A protein surface that mixes greasy side chains with charged ones poses an awkward chemical problem. A binder has to cover the nonpolar patches while making up for the water it strips from the polar groups next door. The site considered here, on a probable chorismate pyruvate-lyase from Endonucleobacter, is such a surface, with arginines and glutamates scattered among leucines and aromatic rings. The binder is an antibody Fv, made of heavy (HC) and light (LC) variable domains.

Target sequence: MSFFHHSNLSWQPFRLIREALPADIKDLLLDRGSLTEKLKKKYRDAFTVSVIRHSWAKPSLSEQQFLGNNDSEFSIREVLLICGGRPRVFARSVFPRCSVNGPNEGLLKLGNKPLGEFLFSHINLTRGAIELAKLPASQFNKHLGYQYTDETTWGRRSLLHLNDKPISVCEFFLPEPKQ

Starting antibody: VH: QVQLQESGPGLVKPSETLSLTCTVSGGSIINRYILWGWIRQPPGKGLEWIGSINYSGITLYNPSLKSRVTISVDTSKNQFSLKMNSMTAADTAVYYCARVDLGYDPNNPYYEYTYFTYWGQGTLVTVSS VL: QSALTQPPSVSGAPGQRVAISCTGSSANTGDLTYVHWYQQLPRTAPKLLIYGGNSRPSGVPDRFSGSQSGTSASLVITGLQPEDEADYFCQSDYKKTVNTVFGTGTKVTVL

Backbone model:
Amino acid sequence: MSFFHHSNLSWQPFRLIREALPADIKDLLLDRGSLTEKLKKKYRDAFTVSVIRHSWAKPSLSEQQFLGNNDSEFSIREVLLICGGRPRVFARSVFPRCSVNGPNEGLLKLGNKPLGEFLFSHINLTRGAIELAKLPASQFNKHLGYQYTDETTWGRRSLLHLNDKPISVCEFFLPEPKQ
Amino acid sequence: QVQLQESGPGLVKPSETLSLTCTVSGGSIINRYILWGWIRQPPGKGLEWIGSINYSGITLYNPSLKSRVTISVDTSKNQFSLKMNSMTAADTAVYYCARVDLGYDPNNPYYEYTYFTYWGQGTLVTVSS
Amino acid sequence: QSALTQPPSVSGAPGQRVAISCTGSSANTGDLTYVHWYQQLPRTAPKLLIYGGNSRPSGVPDRFSGSQSGTSASLVITGLQPEDEADYFCQSDYKKTVNTVFGTGTKVTVL
């Protein structure tokens, strides 16, 4: 939570970072299929979603600017994608109030259901800007309660429009924790 | 409204380093979806992109020139600069700085594109002894 | 490195239609993203004429239009005017690289 407000996250357009990405991260990001489907296929019954929180909260200024800064209230959902008993992805979704009304009400009721499955079941989903950032994995230690080293982890944030309303989805690809 | 102005020497000796600066006025160099680019045009010939930089210092270079080009940015002066090593007569050209806008393919946002919205007047750089 | 190919010149009388092609290399680069067009009057810097394939900046007349498919694009000038006599350059990015490339340039002559 605090690192989204105070961290040195530098979100950059994909074009600027594309050639610096490790090959395995680049392949994962450029796969046009659902991240959730790919992980479920690889891990089958060992894939679960662990909800860290889903509540009304104030997002960072960067997140508000990325969304277009149209609202005073935001629903924030943070989850871990647990694959083979290990956290593989930290995901943070930011939903302005205008984006969870009416046909989008299901966003508030996701529980532990994968967001990707919900989004890709809708005909009126469009994709907008994609940005990348890197930070030391140890920045997650306090927030997630794991013991990562300072190795680089990469994150993606995506601007999406569901029934013409903006949402943002951020995913960080976590390394193996050292314990 | 945004204006760009190149500055630097018009004459460079062979094997020496070209150094040019572009001063941006009428707008801030700090913008997440704007790059700042260098393009050159040999007399009577076409345009060649040299490279681009964003406000945070991340660069993209033409692969054919990358080994001898460095682009930098100074946000406190609202400026960006080009250095090109090992100049030869083939590098004689008008050098332009330009604002570069970044756009997205609406069908696939991973297919980003760039275009040059505002150009400086250009400065002729002659490589001669 | 691989410049986009344009015809060296085209000509037309005032009021006529001229078209300028812009074609990318097919080898190792894939399709183009959107193609952009620049007008360069004699002894001046290029000016953006068309961006995003067919969008016109403020102040560009609607007699200028663009279209594209795959690795090819076209700039069309209808109702050709004497002031349209200039060099025209296309520019694009290939989808599979971060390389930005310009076309070889086309001189438009108004007869």

All structures and binding outcomes here are computational predictions, and none has been tested by experiment. Residues are numbered sequentially along each chain, not by an antibody numbering scheme. Antibody residues always carry HC or LC, and unprefixed residues belong to the target. Each step mutates the parent, meaning the best design so far, and is judged against it.

Problem: In CDR-H3, HC Glu112 lies against the target's Phe14 and Arg15 and hydrogen bonds to their backbone, while HC Thr114 rests on Arg15. How would mutating HC Glu112 to Gln and HC Thr114 to Glu change engagement with the target?

Solution: Predicted engagement strengthens, and this design becomes the parent. HC Gln112 stays against both residues and still bonds to the Arg15 backbone, and HC Glu114 forms a salt bridge with Arg15. The pair plausibly puts the negative charge where it is more useful, leaving a neutral amide to face the backbone, though neither mutation can be credited alone.

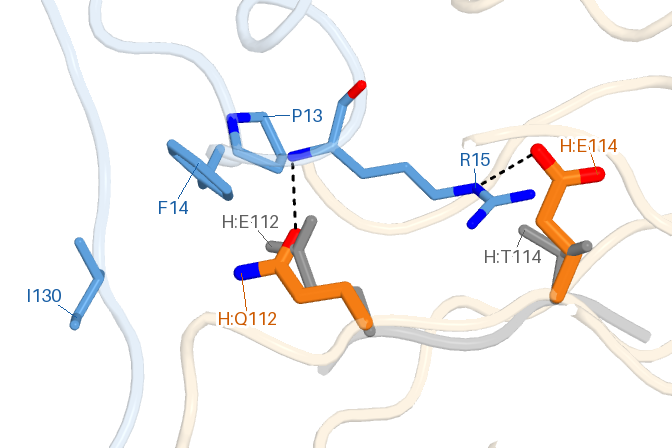
HC Glu112 to Gln and HC Thr114 to Glu near target Phe14, Arg15 and Ile130, with old side chains in gray, new ones in orange and target residues in blue. In every panel, a dashed line is a polar contact in that particular model; the text counts only contacts that most of the models share.

Problem: HC Tyr33, in CDR-H1, leans on Pro13 and Glu131 and hydrogen bonds to the latter. LC Lys95, in CDR-L3, bonds to Arg18 through its backbone. What is the effect on affinity of HC Tyr33 to Ser with LC Lys95 to Tyr?

Solution: Predicted affinity decreases, so the parent stays. LC Tyr95 keeps the backbone bond, but HC Ser33 makes no lasting contact, and HC Gln112 slips off Phe14. The missing ring is the likelier cause, since serine is too short to span the same gap.

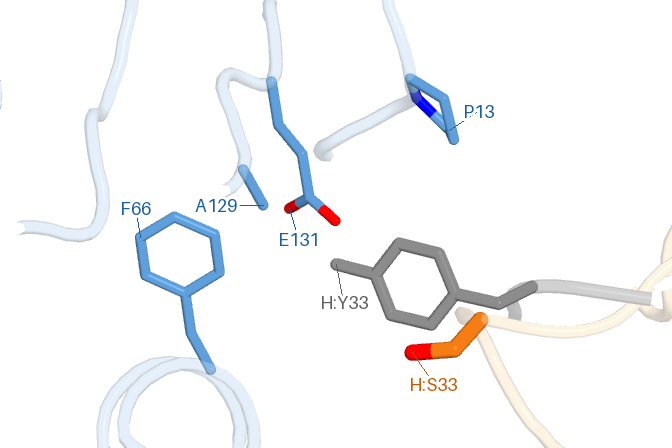
HC Tyr33 to Ser, with target Pro13, Ala129 and Glu131.

Problem: The parent still has HC Tyr33 against Pro13 and Glu131. What does HC Tyr33 to Trp do to affinity?

Solution: The prediction is that it rises, and the tryptophan is carried forward. It retains the tyrosine's contacts, including a hydrogen bond to Glu131, and also reaches Ala129. Neighboring HC Arg32 now rests against Glu131 too. The indole seems to suit this spot because it offers a broader face while still supplying a hydrogen bond donor.

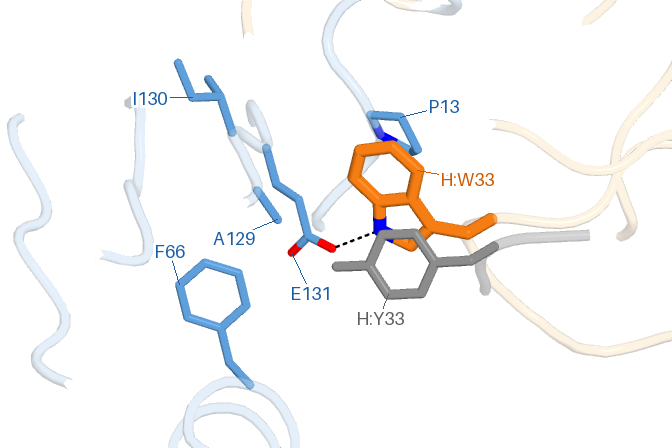
HC Tyr33 to Trp, with target Pro13, Ala129 and Glu131.

Problem: In CDR-H3, HC Tyr104 covers the strand residues Gly128 and Ala129, and HC Tyr113 only grazes Arg15. Does HC Tyr104 to Lys with HC Tyr113 to Glu disrupt association?

Solution: Yes, predicted association suffers severely, and both mutations are dropped. The model cannot place the antibody with confidence, so there are no new contacts to read. Trading two rings for charges may remove both a flat cover for the strand and support for the loop itself.

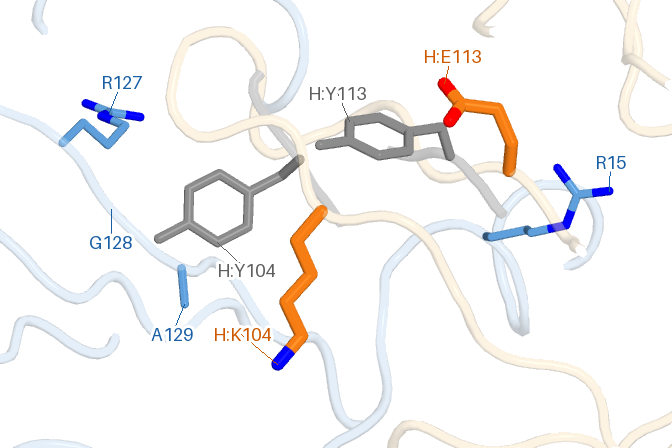
HC Tyr104 to Lys and HC Tyr113 to Glu, with target Arg15, Gly128 and Ala129.

Problem: HC Ser56, in CDR-H2, hydrogen bonds to Gln12, and LC Thr97 brushes Arg15 and Arg18. With HC Ser56 to Gln and LC Thr97 to Glu, is binding tighter, looser or the same?

Solution: It is predicted to be about the same, and the parent stands. HC Gln56 preserves the bond to Gln12, while LC Glu97 only skims Arg18, and LC Val98 loses its backbone bond to Arg15. An acid near these arginines does not necessarily form a salt bridge.

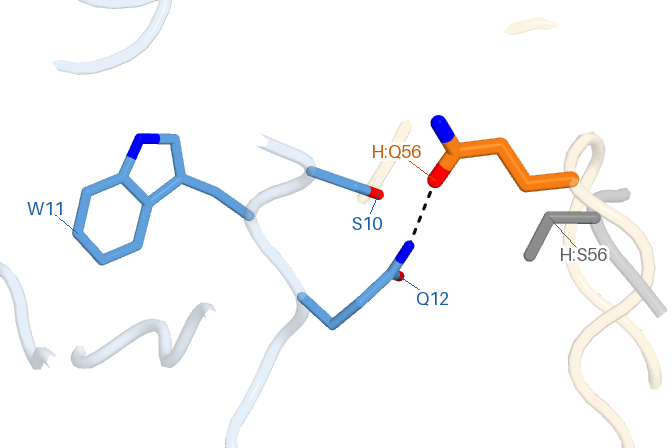
HC Ser56 to Gln, with target Trp11 and Gln12.

Problem: LC Tyr94 sits in CDR-L3 without any consistent contact with the target. Does LC Tyr94 to Phe favor binding or disfavor it?

Solution: Neither, the prediction suggests, and the tyrosine stays. The phenylalanine is also out of contact, so the hydroxyl appears to matter little. The backbone bond from LC Val98 to Arg15 again disappears without evident cost.

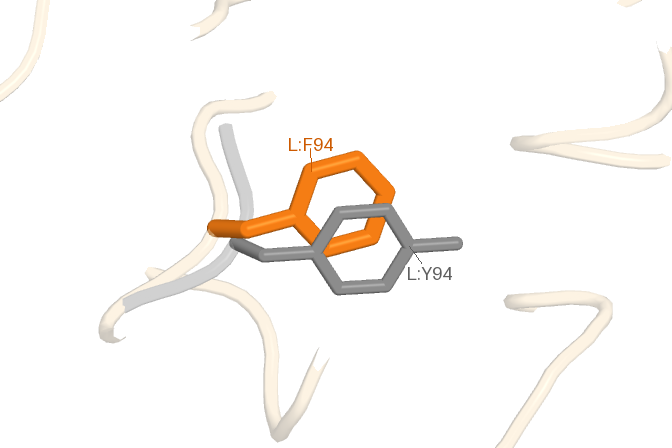
LC Tyr94 to Phe, with no target residue near enough to draw.

Problem: HC Pro109, in CDR-H3, nestles against Arg127 and Ile130, while LC Thr97 lies at the fringe of Arg15 and Arg18. How would HC Pro109 to Lys with LC Thr97 to Asp change engagement?

Solution: Modelled engagement weakens sharply, no reliable binding pose emerges, and the parent is kept. Since a different acid at LC position 97 was tolerated, suspicion falls on the lysine. It would remove the proline's restraint on the loop and bring positive charge toward Arg127, although this pair cannot prove it responsible.

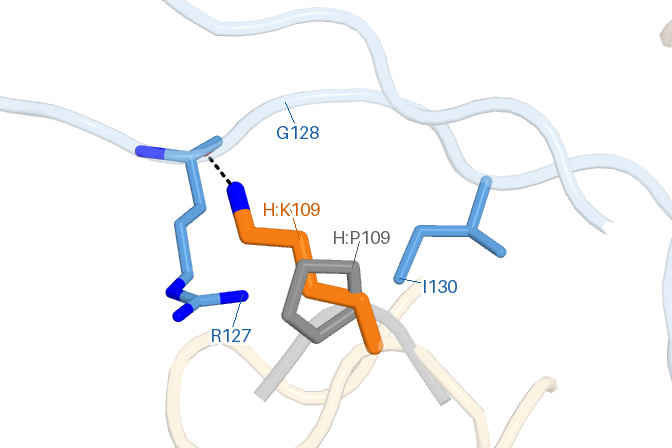
HC Pro109 to Lys, with target Arg127, Gly128 and Ile130.

Problem: In CDR-L3, LC Asp93 forms a salt bridge with Arg15, which LC Thr100 touches only lightly. What effect do LC Asp93 to Ser and LC Thr100 to Val have on affinity?

Solution: Computed affinity increases, and both mutations join the parent. The contacts do not explain the gain. Both new residues hardly meet Arg15, the salt bridge is gone, HC Gln112 loses a backbone bond to Arg15, and LC Val98 eases away from Arg15 and Arg18. Possibly, with HC Glu114 already paired to Arg15, a second acid was not repaying the cost of shedding its water.

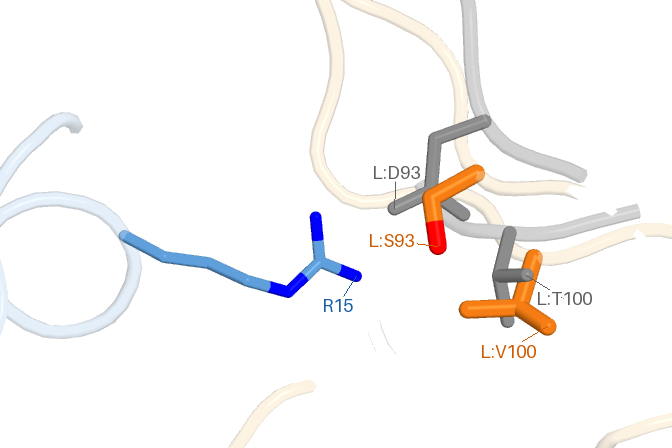
LC Asp93 to Ser and LC Thr100 to Val, with target Arg15.

Problem: LC Ser55, in CDR-L2, has no persistent contact with the target. What does LC Ser55 to Lys do to affinity?

Solution: Nothing meaningful, as predicted affinity holds steady, and the serine is retained. The lysine finds no partner either and is probably too distant for its charge to count.

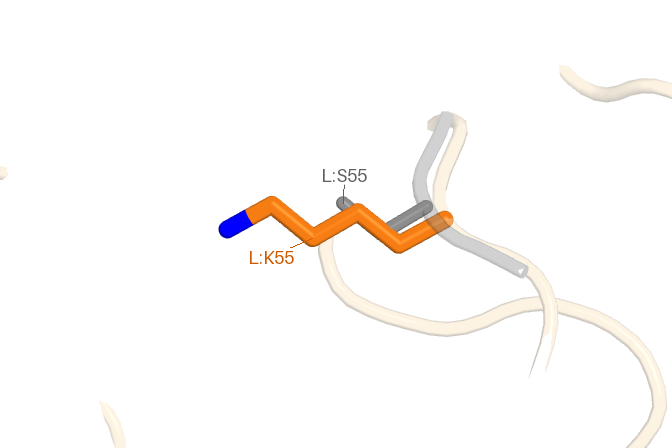
LC Ser55 to Lys, with no target residue within drawing range.

Problem: HC Leu102, in CDR-H3, sits against Pro13. Does HC Leu102 to Glu disrupt association?

Solution: Yes, the predicted loss is large, leaving no trustworthy pose, and the parent is unchanged. Here a single mutation is responsible. A carboxylate pressed against a proline ring would probably give up water without gaining a partner, and having Arg15 nearby does not rescue it.

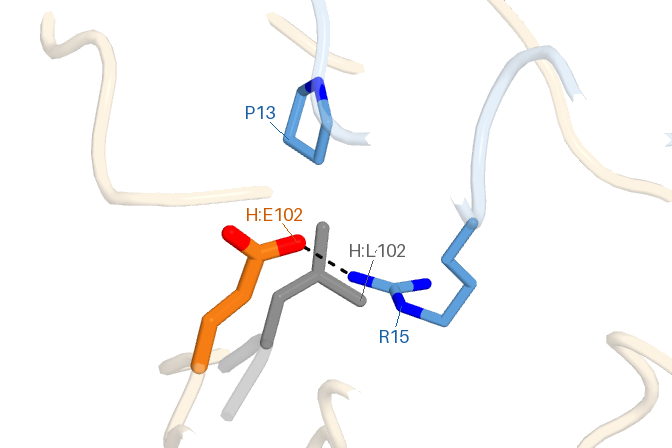
HC Leu102 to Glu, with target Pro13 and Arg15.

Problem: LC Val98 hydrogen bonds to Arg15 through its backbone. Does LC Val98 to Lys make binding tighter, looser or the same?

Solution: Looser, in the model, so the valine stays. The backbone bond survives, but the lysine lies along Arg18, bringing like charges together. LC Lys96 loses its backbone bond to Arg18, HC Ile58 leaves Leu16, and HC Leu60 leaves Arg15. Repulsion may be shifting the antibody's seat on the whole helix.

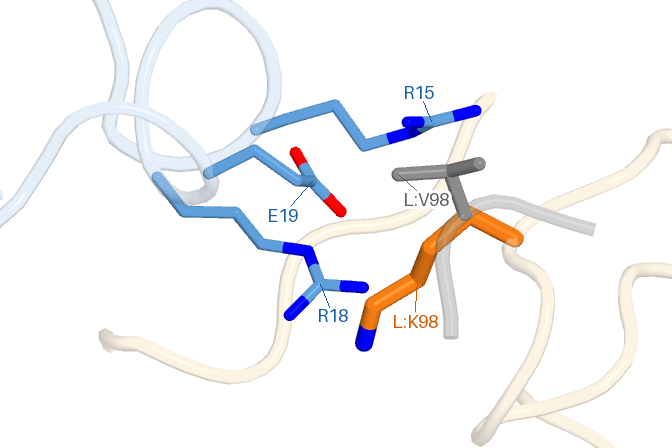
LC Val98 to Lys, with target Arg15, Arg18 and Glu19.

Problem: HC Leu60, in CDR-H2, contacts Arg15 and Leu16, and HC Tyr104 lies over Gly128 and Ala129. Does HC Leu60 to Ile with HC Tyr104 to Arg favor binding or disfavor it?

Solution: The pair is predicted to disfavor it and is set aside. Both new residues keep the old contacts, and HC Arg104 adds a bond to the Gly128 backbone. However, HC Trp33 loses its hydrogen bond to Glu131, HC Arg32 no longer rests on that residue, and HC Gln112 loses a bond to the Ile130 backbone. The grip on the strand seems to loosen. Both designs with a cation at HC position 104 fare poorly, but each carries a second mutation.

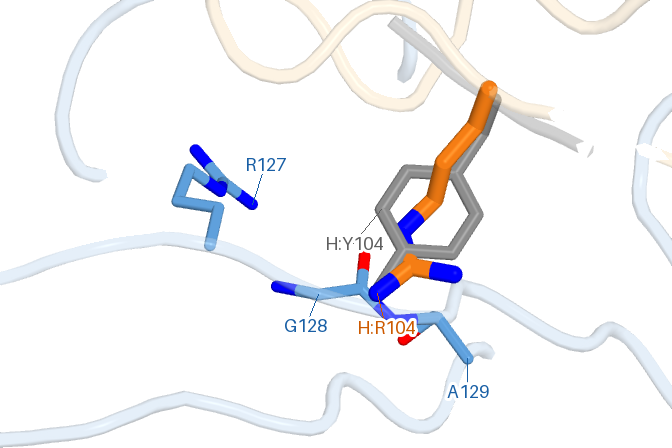
HC Tyr104 to Arg, with target Arg127, Gly128 and Ala129.

Problem: HC Leu35, in CDR-H1, meets Leu16, and HC Leu102 meets Pro13. How would HC Leu35 to Asp with HC Leu102 to Pro change engagement?

Solution: Predicted engagement is far weaker, and the parent remains. The antibody settles differently, with HC Asp35 salt bridged to Arg15 and HC Pro102 against that same arginine. HC Trp33 abandons Pro13 and its bond to Glu131 for Phe66 and Leu159. The new salt bridge apparently cannot replace the nonpolar fit of the leucines.

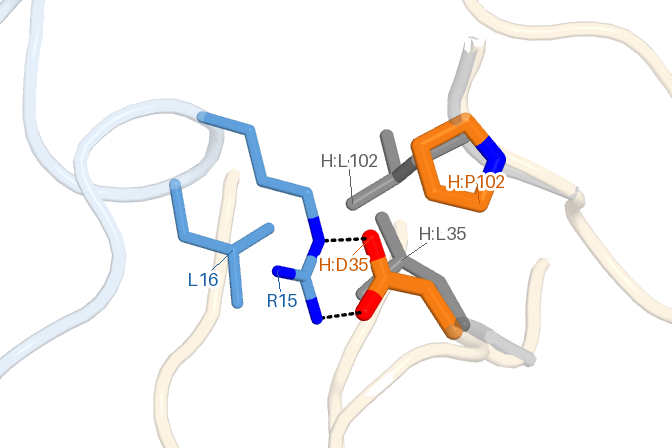
HC Leu35 to Asp and HC Leu102 to Pro near target Arg15 and Leu16, with the parent overlaid on the new pose.

Problem: HC Arg32 lies against Trp11 and forms a salt bridge with Glu131, though it is also close to the like charge of Arg157. HC Pro109 contacts Arg127 and Ile130. What is the effect on affinity of HC Arg32 to Tyr with HC Pro109 to Ser?

Solution: Expected affinity decreases greatly, and neither mutation is kept. HC Tyr32 makes only glancing contacts and gives up the salt bridge. HC Ser109 stays on Ile130 and bonds to the Gly128 backbone but loses Arg127. Lost charge pairing and a more flexible loop could both contribute, outweighing any relief from Arg157.

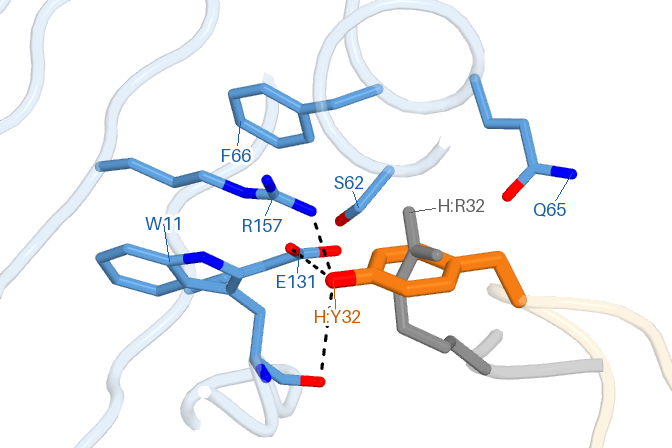
HC Arg32 to Tyr, with target Trp11, Glu131 and Arg157.

Problem: HC Asn54, in CDR-H2, hydrogen bonds to Gln12 and touches Leu16. What does HC Asn54 to Ser do to affinity?

Solution: Predicted affinity is essentially unchanged, so the asparagine stays. The serine loses the bond and scarcely reaches Leu16. That bond may be worth little because water can replace it and HC Ser56 also serves Gln12.

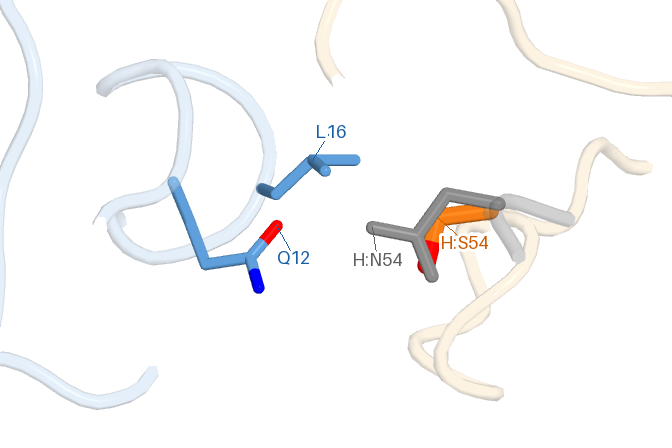
HC Asn54 to Ser, with target Gln12 and Leu16.

Problem: HC Ile29, in CDR-H1, makes no regular contact with the target, and LC Lys96 bonds to Arg18 through its backbone. Does HC Ile29 to Met with LC Lys96 to Ser disrupt association?

Solution: No, association is predicted to improve, and both mutations are adopted. HC Met29 remains out of contact and LC Ser96 keeps the backbone bond, so the contacts offer no explanation. Removing a positive charge near Arg18 may help, but an indirect effect of the methionine is also possible.

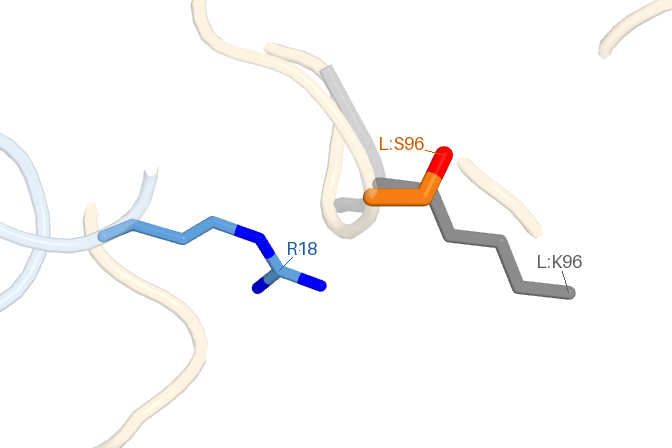
LC Lys96 to Ser, with target Arg18.

That last design is the best overall, with a confidently modelled interface and far better predicted binding than the start. It carries HC Ile29 to Met, HC Tyr33 to Trp, HC Glu112 to Gln, HC Thr114 to Glu, LC Asp93 to Ser, LC Lys96 to Ser and LC Thr100 to Val.

Final antibody: VH: QVQLQESGPGLVKPSETLSLTCTVSGGSMINRWILWGWIRQPPGKGLEWIGSINYSGITLYNPSLKSRVTISVDTSKNQFSLKMNSMTAADTAVYYCARVDLGYDPNNPYYQYEYFTYWGQGTLVTVSS VL: QSALTQPPSVSGAPGQRVAISCTGSSANTGDLTYVHWYQQLPRTAPKLLIYGGNSRPSGVPDRFSGSQSGTSASLVITGLQPEDEADYFCQSSYKSTVNVVFGTGTKVTVL

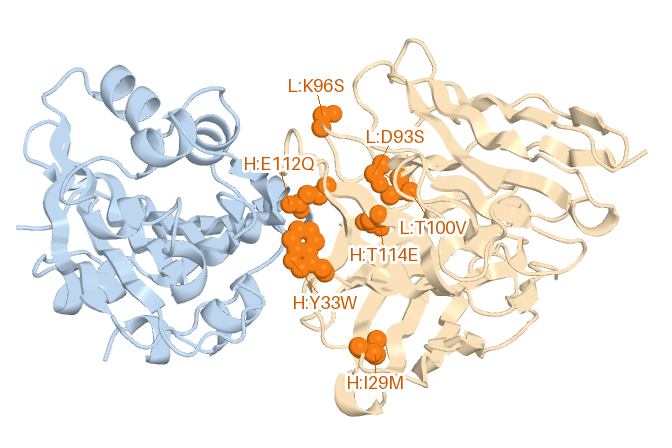
The whole final complex, with the target in pale blue, the antibody in pale orange and side chains that differ from the start as orange spheres.

For this target, the predictions favor a nonpolar cover over Pro13, Leu16 and the strand from Arg127 to Ile130. The clearest evidence is for HC Trp33, a broad ring that also bonds to Glu131, and for HC Leu102 against Pro13. Paired mutations suggest keeping HC Leu35, HC Tyr104 and HC Pro109 as well. HC Tyr110 contacts Phe14, Leu29, Leu30, Ile130 and Arg156, but was never varied.

Charge is favored where it has a well placed partner, as with HC Arg32 at Glu131 and HC Glu114 at Arg15, alongside neutral HC Gln112 facing the target's backbone. CDR-L3 holds Arg15 and Arg18 largely through its own backbone, and the best design has neutral side chains at LC positions 93, 96 and 98. The polar contacts to Gln12 look more forgiving. The predictions argue against putting charges on the nonpolar patch, adding a lysine against Arg18, or giving up a close fit to gain a salt bridge.